# Side-chain changes in a nanobody directed at DndE

The target was the DNA sulfur modification protein DndE from Eubacteriales.

Target sequence: MGFRLKTSKKTKEIFEEIGKSSNLKPFALSKIAVSLSLKDKTSIDDYENNDIDGLELQRSTVTGEFDAIFKALIEVNLNRNIDDDEYYPHYMKLHMDRGAELLLNRYKYSGGNLEKFLRNALNKGDANL

Starting nanobody, numbered sequentially rather than by an antibody scheme: QVQLVESGGGLVQPGGSLRLSCAASGFTISEKAVTWVRQAPGKGPEWIATIYPNNLLDYDDSTKGRFTISRDNAKNTLYLQMTSLKPEDTALYYCAKLKEGAKMSSNLDGYYRGPGTQVTVSS

Predicted structure:
Amino acid sequence: MGFRLKTSKKTKEIFEEIGKSSNLKPFALSKIAVSLSLKDKTSIDDYENNDIDGLELQRSTVTGEFDAIFKALIEVNLNRNIDDDEYYPHYMKLHMDRGAELLLNRYKYSGGNLEKFLRNALNKGDANL
Amino acid sequence: QVQLVESGGGLVQPGGSLRLSCAASGFTISEKAVTWVRQAPGKGPEWIATIYPNNLLDYDDSTKGRFTISRDNAKNTLYLQMTSLKPEDTALYYCAKLKEGAKMSSNLDGYYRGPGTQVTVSS
């Protein structure tokens, strides 16, 4: 099928590194990465990454029952409607690759323990999230 | 109205080359994902390649390295450069664009498509 999402090689390496130490699966890391990217203030249209030599991810596994929500969030972030094949794989890929870079930075600042970082944020009940 | 018109097909010997064109109207080709598809008699549609607005290219593995998708934004035209053609490449080739509001599907039900251009690879 020609509608698969292929990440950059760097994203694959990031997810493999963090997955080893955090016990998070690639699909969980994908959702975290996309969420971080959507919160970033820099427009996704300013982000460029044409590398597709990384992971191949099926839409049903990445978005699951939240597919319509992810599309809506991306459209709100863009402030326009987009076609379904621009949403997935195109913008989802860009958000995932940018989000993976952001995730790696958070991982480094947590001393290499992203699971501890995420648990601390969730345990405090951050209403801003 | 969205229209897609393919051209450049024909009869070619194995190992030969062809360049297919898809003239688009009713939308700006640089702003949308646009796709090449082929269909042999008695078979379902087979995706070949897609070009995205940021010039991200994605190819099916079976034709990767032999086929190149590109576009000319000034002419609003999509291209497929085919090389090292084989008899199994014989098919009707057409370009496709997802309809606004349609959900992406592998059977291409929600797509505008052209009438296609026949490519026949035979000695």

Every structure and outcome here was predicted by computer, and none was measured in a laboratory.

1. The first design combined A33R and N54Q. The binder's Ala33, in CDR1, had grazed target Asp85 and Glu86, while its Asn54, in CDR2, had hydrogen-bonded to target Asn50 and rested against His90. Judged against the reference (the best design so far, here the start), its predicted hold on the target was looser. No reliable binding pose emerged, so neither change could be singled out.

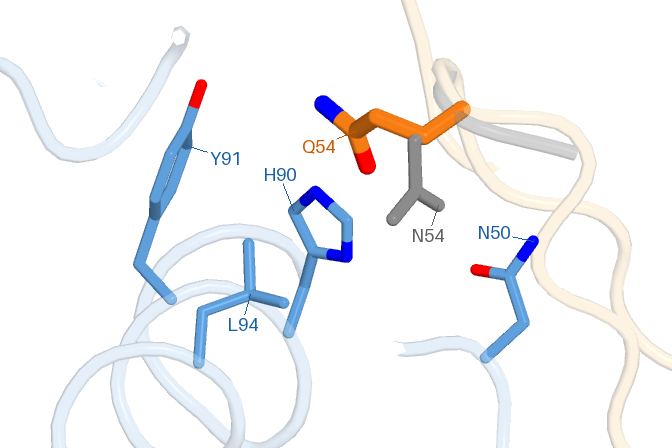
N54Q, with the old side chain gray, the new one orange, and target Asn50, His90, Tyr91 and Leu94 blue. Here and below, any dashes link polar atoms that lie close in one sampled model; the text counts only contacts that most of the models share.

2. L98I and S105G altered CDR3, where Leu98 had lain against target Asp84 and Asp85, and Ser105 had brushed target Phe3. The modelled grip was looser than before. The binder could not be placed with confidence; isoleucine's branching near the backbone or glycine's flexibility may have unsettled the loop.

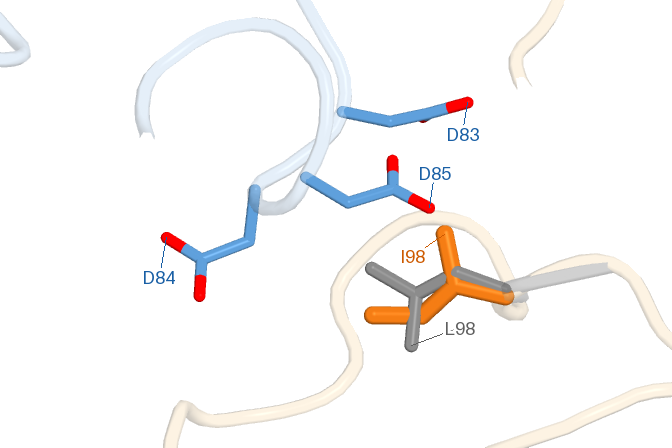
L98I beside target Asp83, Asp84 and Asp85.

3. M104Y replaced a CDR3 methionine that had contacted target Phe3, Asp84 and Asp85, with a backbone hydrogen bond to Asp84. Under this change, the interface was predicted to weaken. The pose was uncertain, but a broad, rigid ring may have fitted poorly where a flexible chain had lain.

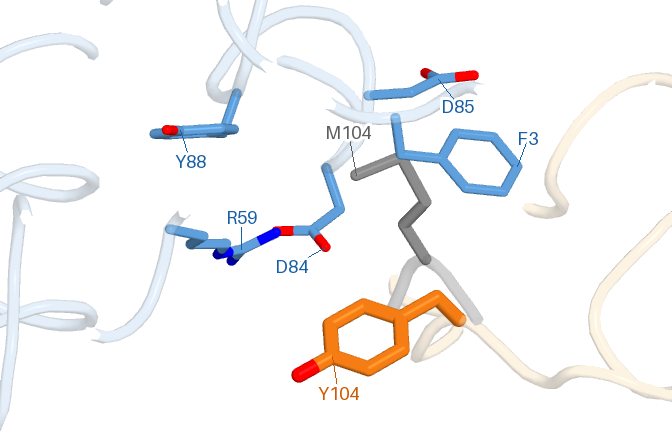
M104Y with target Phe3, Arg59, Asp84, Asp85 and Tyr88.

4. K32N came with Y52K. Lys32 in CDR1 had formed a salt bridge with target Asp83, and Tyr52 in CDR2 had leaned on target Pro89 and His90. In silico, affinity declined relative to the reference. No dependable pose resulted, and losing either the charge pair or the aromatic packing could have been responsible.

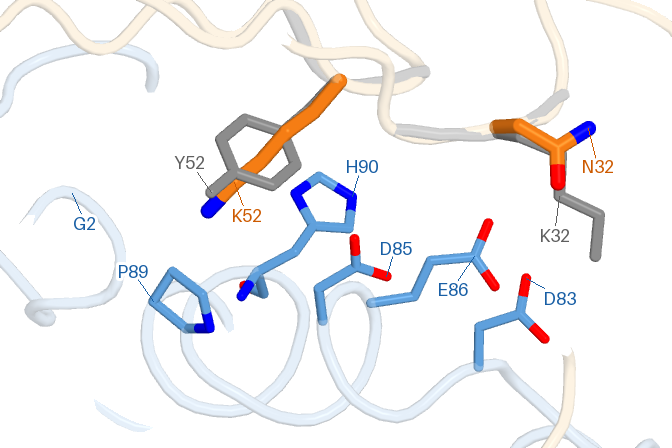
Y52K and K32N near target Asp83, Glu86, Pro89 and His90.

5. T50F changed a CDR2 threonine that had made no consistent contact with the target. With this change, affinity was expected to decrease. The binder's placement was unresolved; the much larger phenylalanine may have crowded neighbouring binder residues.

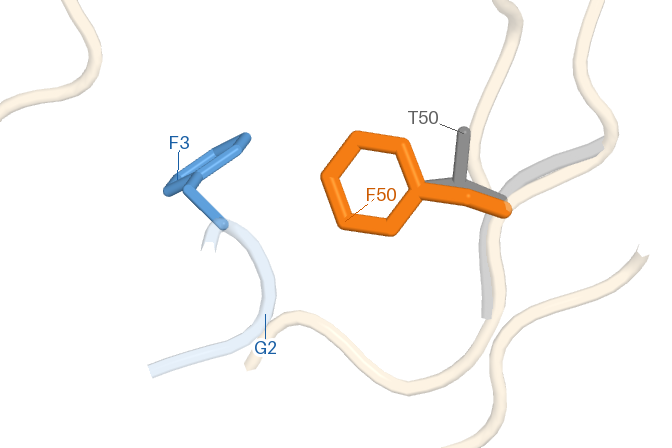
T50F with target Gly2 and Phe3.

6. N54Q and M104P were made together, still on the starting design. The binder's Asn54 had engaged target Asn50 and His90, and its Met104 had met target Phe3, Asp84 and Asp85. Through these changes, predicted affinity rose, and this design became the reference. Gln54 hydrogen-bonded to target His90 and the backbone of Asp45, while Pro104 kept the packing against target Phe3 and Asp84 without the backbone hydrogen bond. Elsewhere, binder Pro53 gained a backbone hydrogen bond to target His90, binder Lys103 gained a salt bridge to target Asp84, and binder Leu56 left target Asn50. Glutamine's reach or proline's stiffening of CDR3 may have helped, but neither was tested alone.

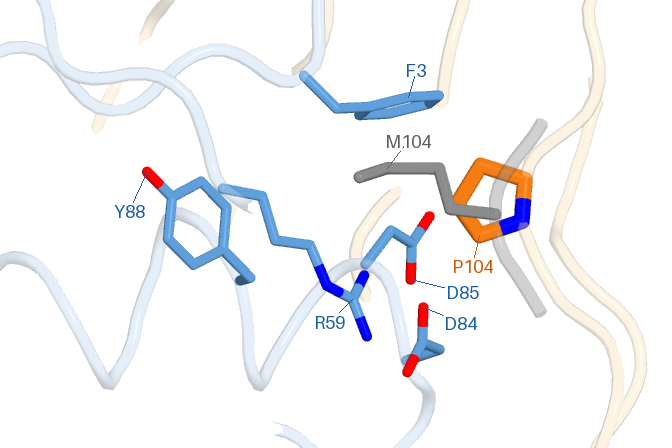
M104P among target Phe3, Arg59, Asp84, Asp85 and Tyr88.

7. Q54N and L56F both lay in CDR2, where Gln54 had bonded to target Asp45 and His90, and Leu56 had rested on target Lys93. Against the new reference, the computed hold was far looser. There was no trustworthy pose. The shorter amide may have fallen short of its partners, or the ring may have been too bulky.

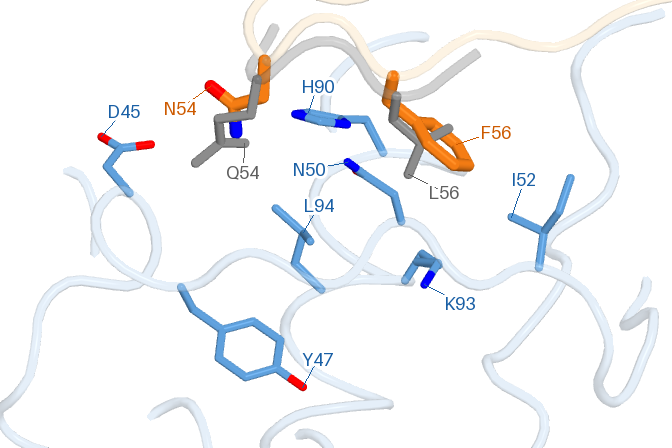
Q54N and L56F near target Asp45, Asn50, His90 and Lys93.

8. P53A replaced a CDR2 proline that had met target His90 through both packing and a backbone hydrogen bond. The predicted grip was tighter than before, and the change was carried forward. Ala53 only skimmed target His90, binder Leu56 regained target Asn50, and binder Lys103 lost its bridge to target Asp84. These contacts did not readily explain the gain, though removing proline's constraint may have let the loop settle.

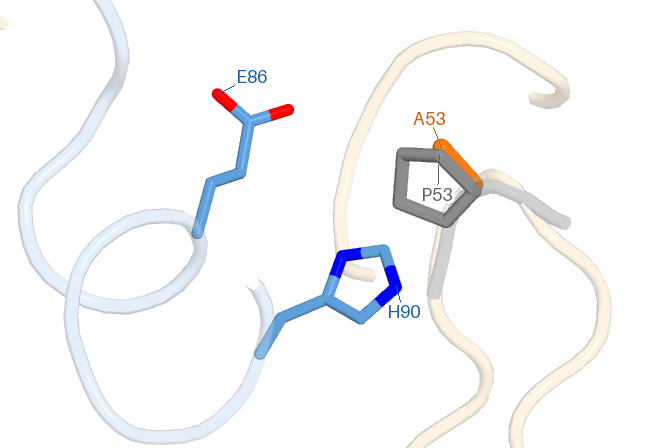
P53A beside target Glu86 and His90.

9. T50F was tried on the updated reference, whose Thr50 still lacked a stable target partner. Under this change, the modelled interface became much weaker. Again no clear pose formed, suggesting that a residue can matter without itself holding the target.

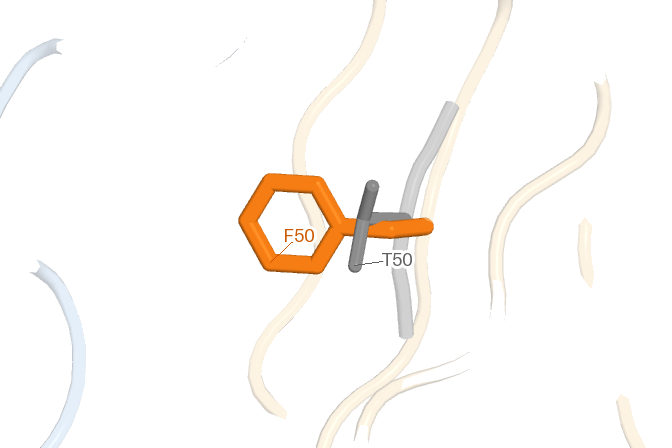
T50F, with no target residue close enough to be drawn.

10. S106N changed a CDR3 serine that had only just reached target Met1. In silico, affinity declined sharply relative to the reference. No new contacts could be assigned reliably, but there may have been too little room for the larger amide.

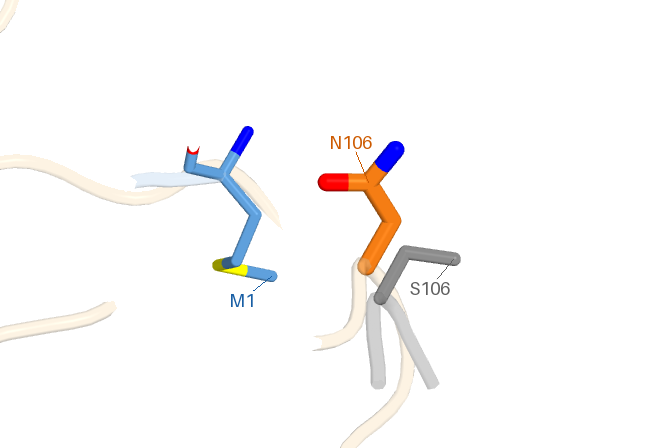
S106N next to target Met1.

11. T50F was paired with L56M. The binder's Thr50 had no regular partner, whereas its Leu56 had lain against target Asn50, His90 and Lys93. With both changes, affinity was expected to decrease greatly. The pose was indeterminate, and T50F was the likelier cause, having already fared badly alone.

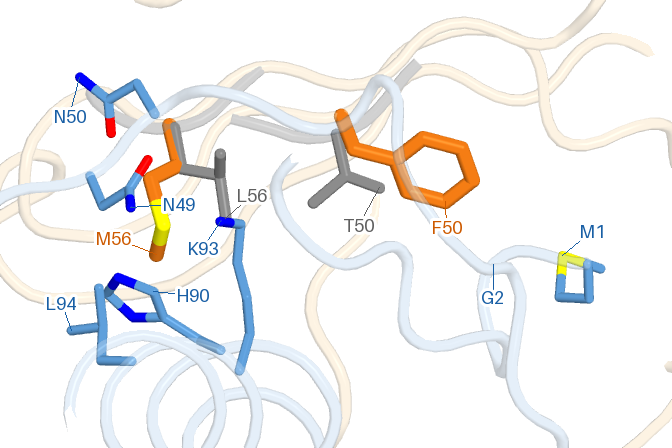
L56M and T50F with target Met1, Asn50, His90 and Lys93.

12. Q54K accompanied L56M. The binder's Gln54 had packed against and hydrogen-bonded to target His90, and its Leu56 had touched target Asn50, His90 and Lys93. Through this pair, predicted affinity rose, and both changes entered the reference. Lys54 formed a salt bridge with target Glu48, a hydrogen bond to the backbone of Asp45 and a backbone hydrogen bond with Asn50, while lying against Asp45, His90, Tyr91 and Leu94. Met56 contacted target Ile52, His90 and Lys93. Binder Thr35 also gained packing against target Met1, and binder Asp58 against target Ile52. Lysine plausibly suited this site by offering a long hydrocarbon stem and a positive tip for the acid, although its share was not isolated.

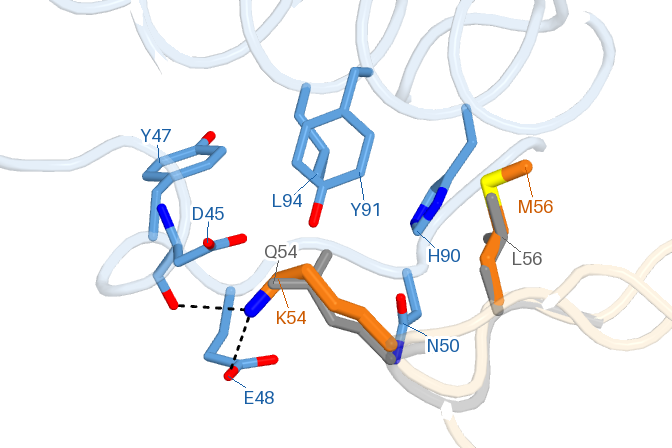
Q54K and L56M among target Asp45, Glu48, Asn50, His90, Tyr91 and Leu94.

13. Y52A was combined with S106G. The binder's Tyr52 had covered target Glu86, Pro89 and His90, and its Ser106 had brushed target Met1. Judged against the reference, the predicted hold was far looser. Ala52 reached only target His90, and Gly106 made no lasting contact. Binder Tyr59 gained a backbone hydrogen bond to target Lys6, but binder Thr35 and Met56 lost target Met1 and Ile52, respectively, and binder Lys54 lost its backbone bond with target Asn50. The missing ring seemed the likelier cause, though glycine could have contributed.

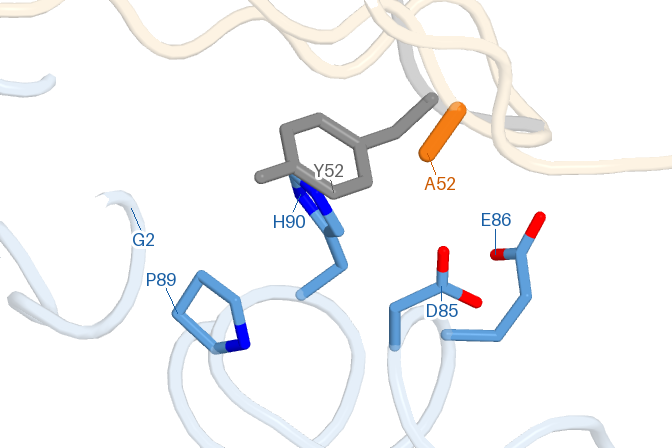
Y52A near target Glu86, Pro89 and His90.

14. D58E and Y111H came next. Asp58 in CDR2 had formed a salt bridge with target Lys6 and touched Ile52, while Tyr111 in CDR3 had rested on target Met1. The computed grip was much looser than before. No convincing pose was found. A longer acid may have misaligned the bridge despite keeping its charge, or histidine may have offered methionine less nonpolar surface.

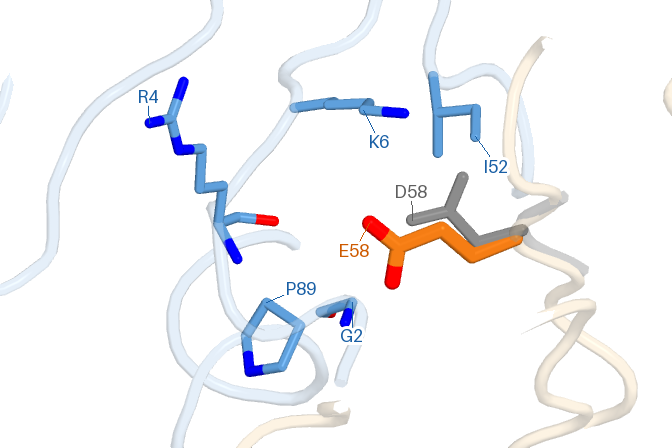
D58E with target Arg4, Lys6, Ile52 and Pro89.

15. L57M was joined by L98Y. Leu57 in CDR2 had lightly touched target Ile52, and Leu98 in CDR3 had sat against target Asp84 and Asp85. Under these changes, the interface was predicted to become far weaker. The geometry remained uncertain. Together with the design containing L98I, this hinted that leucine's shape mattered at binder position 98, although both designs carried a second change.

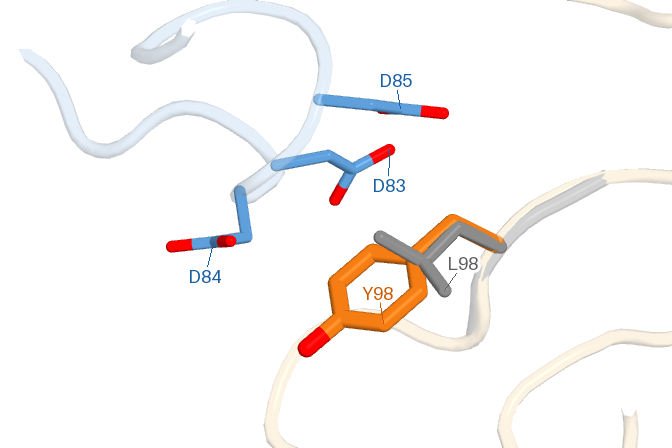
L98Y beside target Asp83, Asp84 and Asp85.

16. L57F and Y111L replaced the binder leucine that had grazed target Ile52 and the binder tyrosine that had lain against target Met1. In silico, affinity declined steeply relative to the reference. Without a credible pose, added bulk at position 57 could not be distinguished from lost aromatic packing at 111 as the cause.

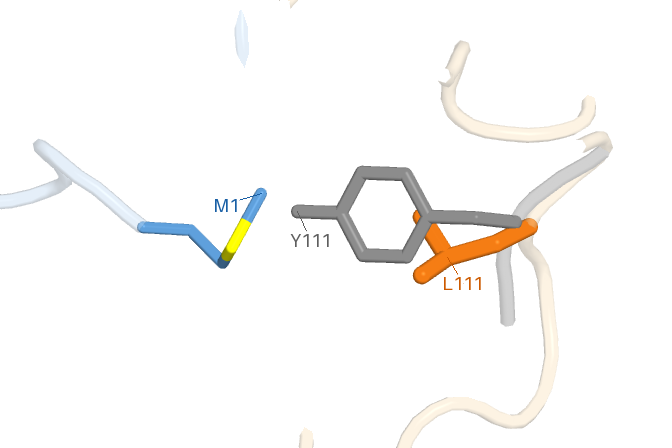
Y111L next to target Met1.

The best design overall was design 12, predicted to bind far better than the start. It carried P53A, N54K (by way of glutamine), L56M and M104P, and its interface was modelled with confidence.

Final sequence: QVQLVESGGGLVQPGGSLRLSCAASGFTISEKAVTWVRQAPGKGPEWIATIYAKNMLDYDDSTKGRFTISRDNAKNTLYLQMTSLKPEDTALYYCAKLKEGAKPSSNLDGYYRGPGTQVTVSS

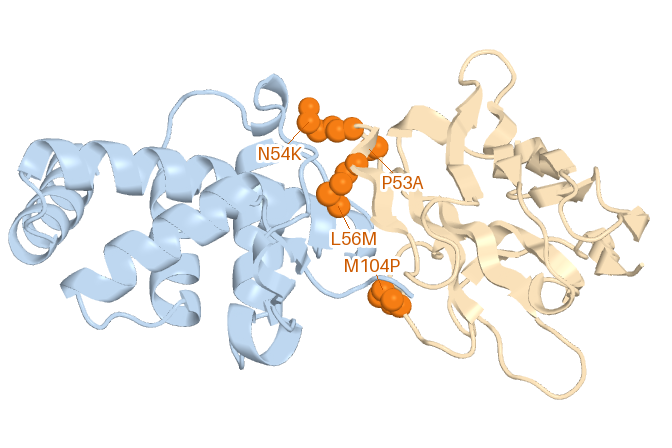
The whole final complex, with the target pale blue, the binder pale orange and the side chains that differ from the start as orange spheres.

For this target, the predictions favored lysines facing an acidic surface: binder Lys32 and Lys97 at target Asp83, binder Lys54 at target Glu48, and binder Lys103 at target Asp67, despite the target's nearby Arg59. Binder Asp58 supplied the opposite charge for target Lys6. Around target His90, they favored a CDR2 with aromatic Tyr52, small Ala53, long Lys54 and flexible Met56. In CDR3, Leu98 and Pro104 fitted against target Asp84, while the binder's Thr35, Val37, Trp47, Leu108 and Tyr111 gave target Met1 a largely nonpolar seat.

The predictions most clearly disfavored phenylalanine at binder position 50, tyrosine at 104 and asparagine at 106, each tested alone. Less directly, paired changes argued against replacing the binder's Lys32, Tyr52, Leu57, Asp58, Leu98 or Tyr111.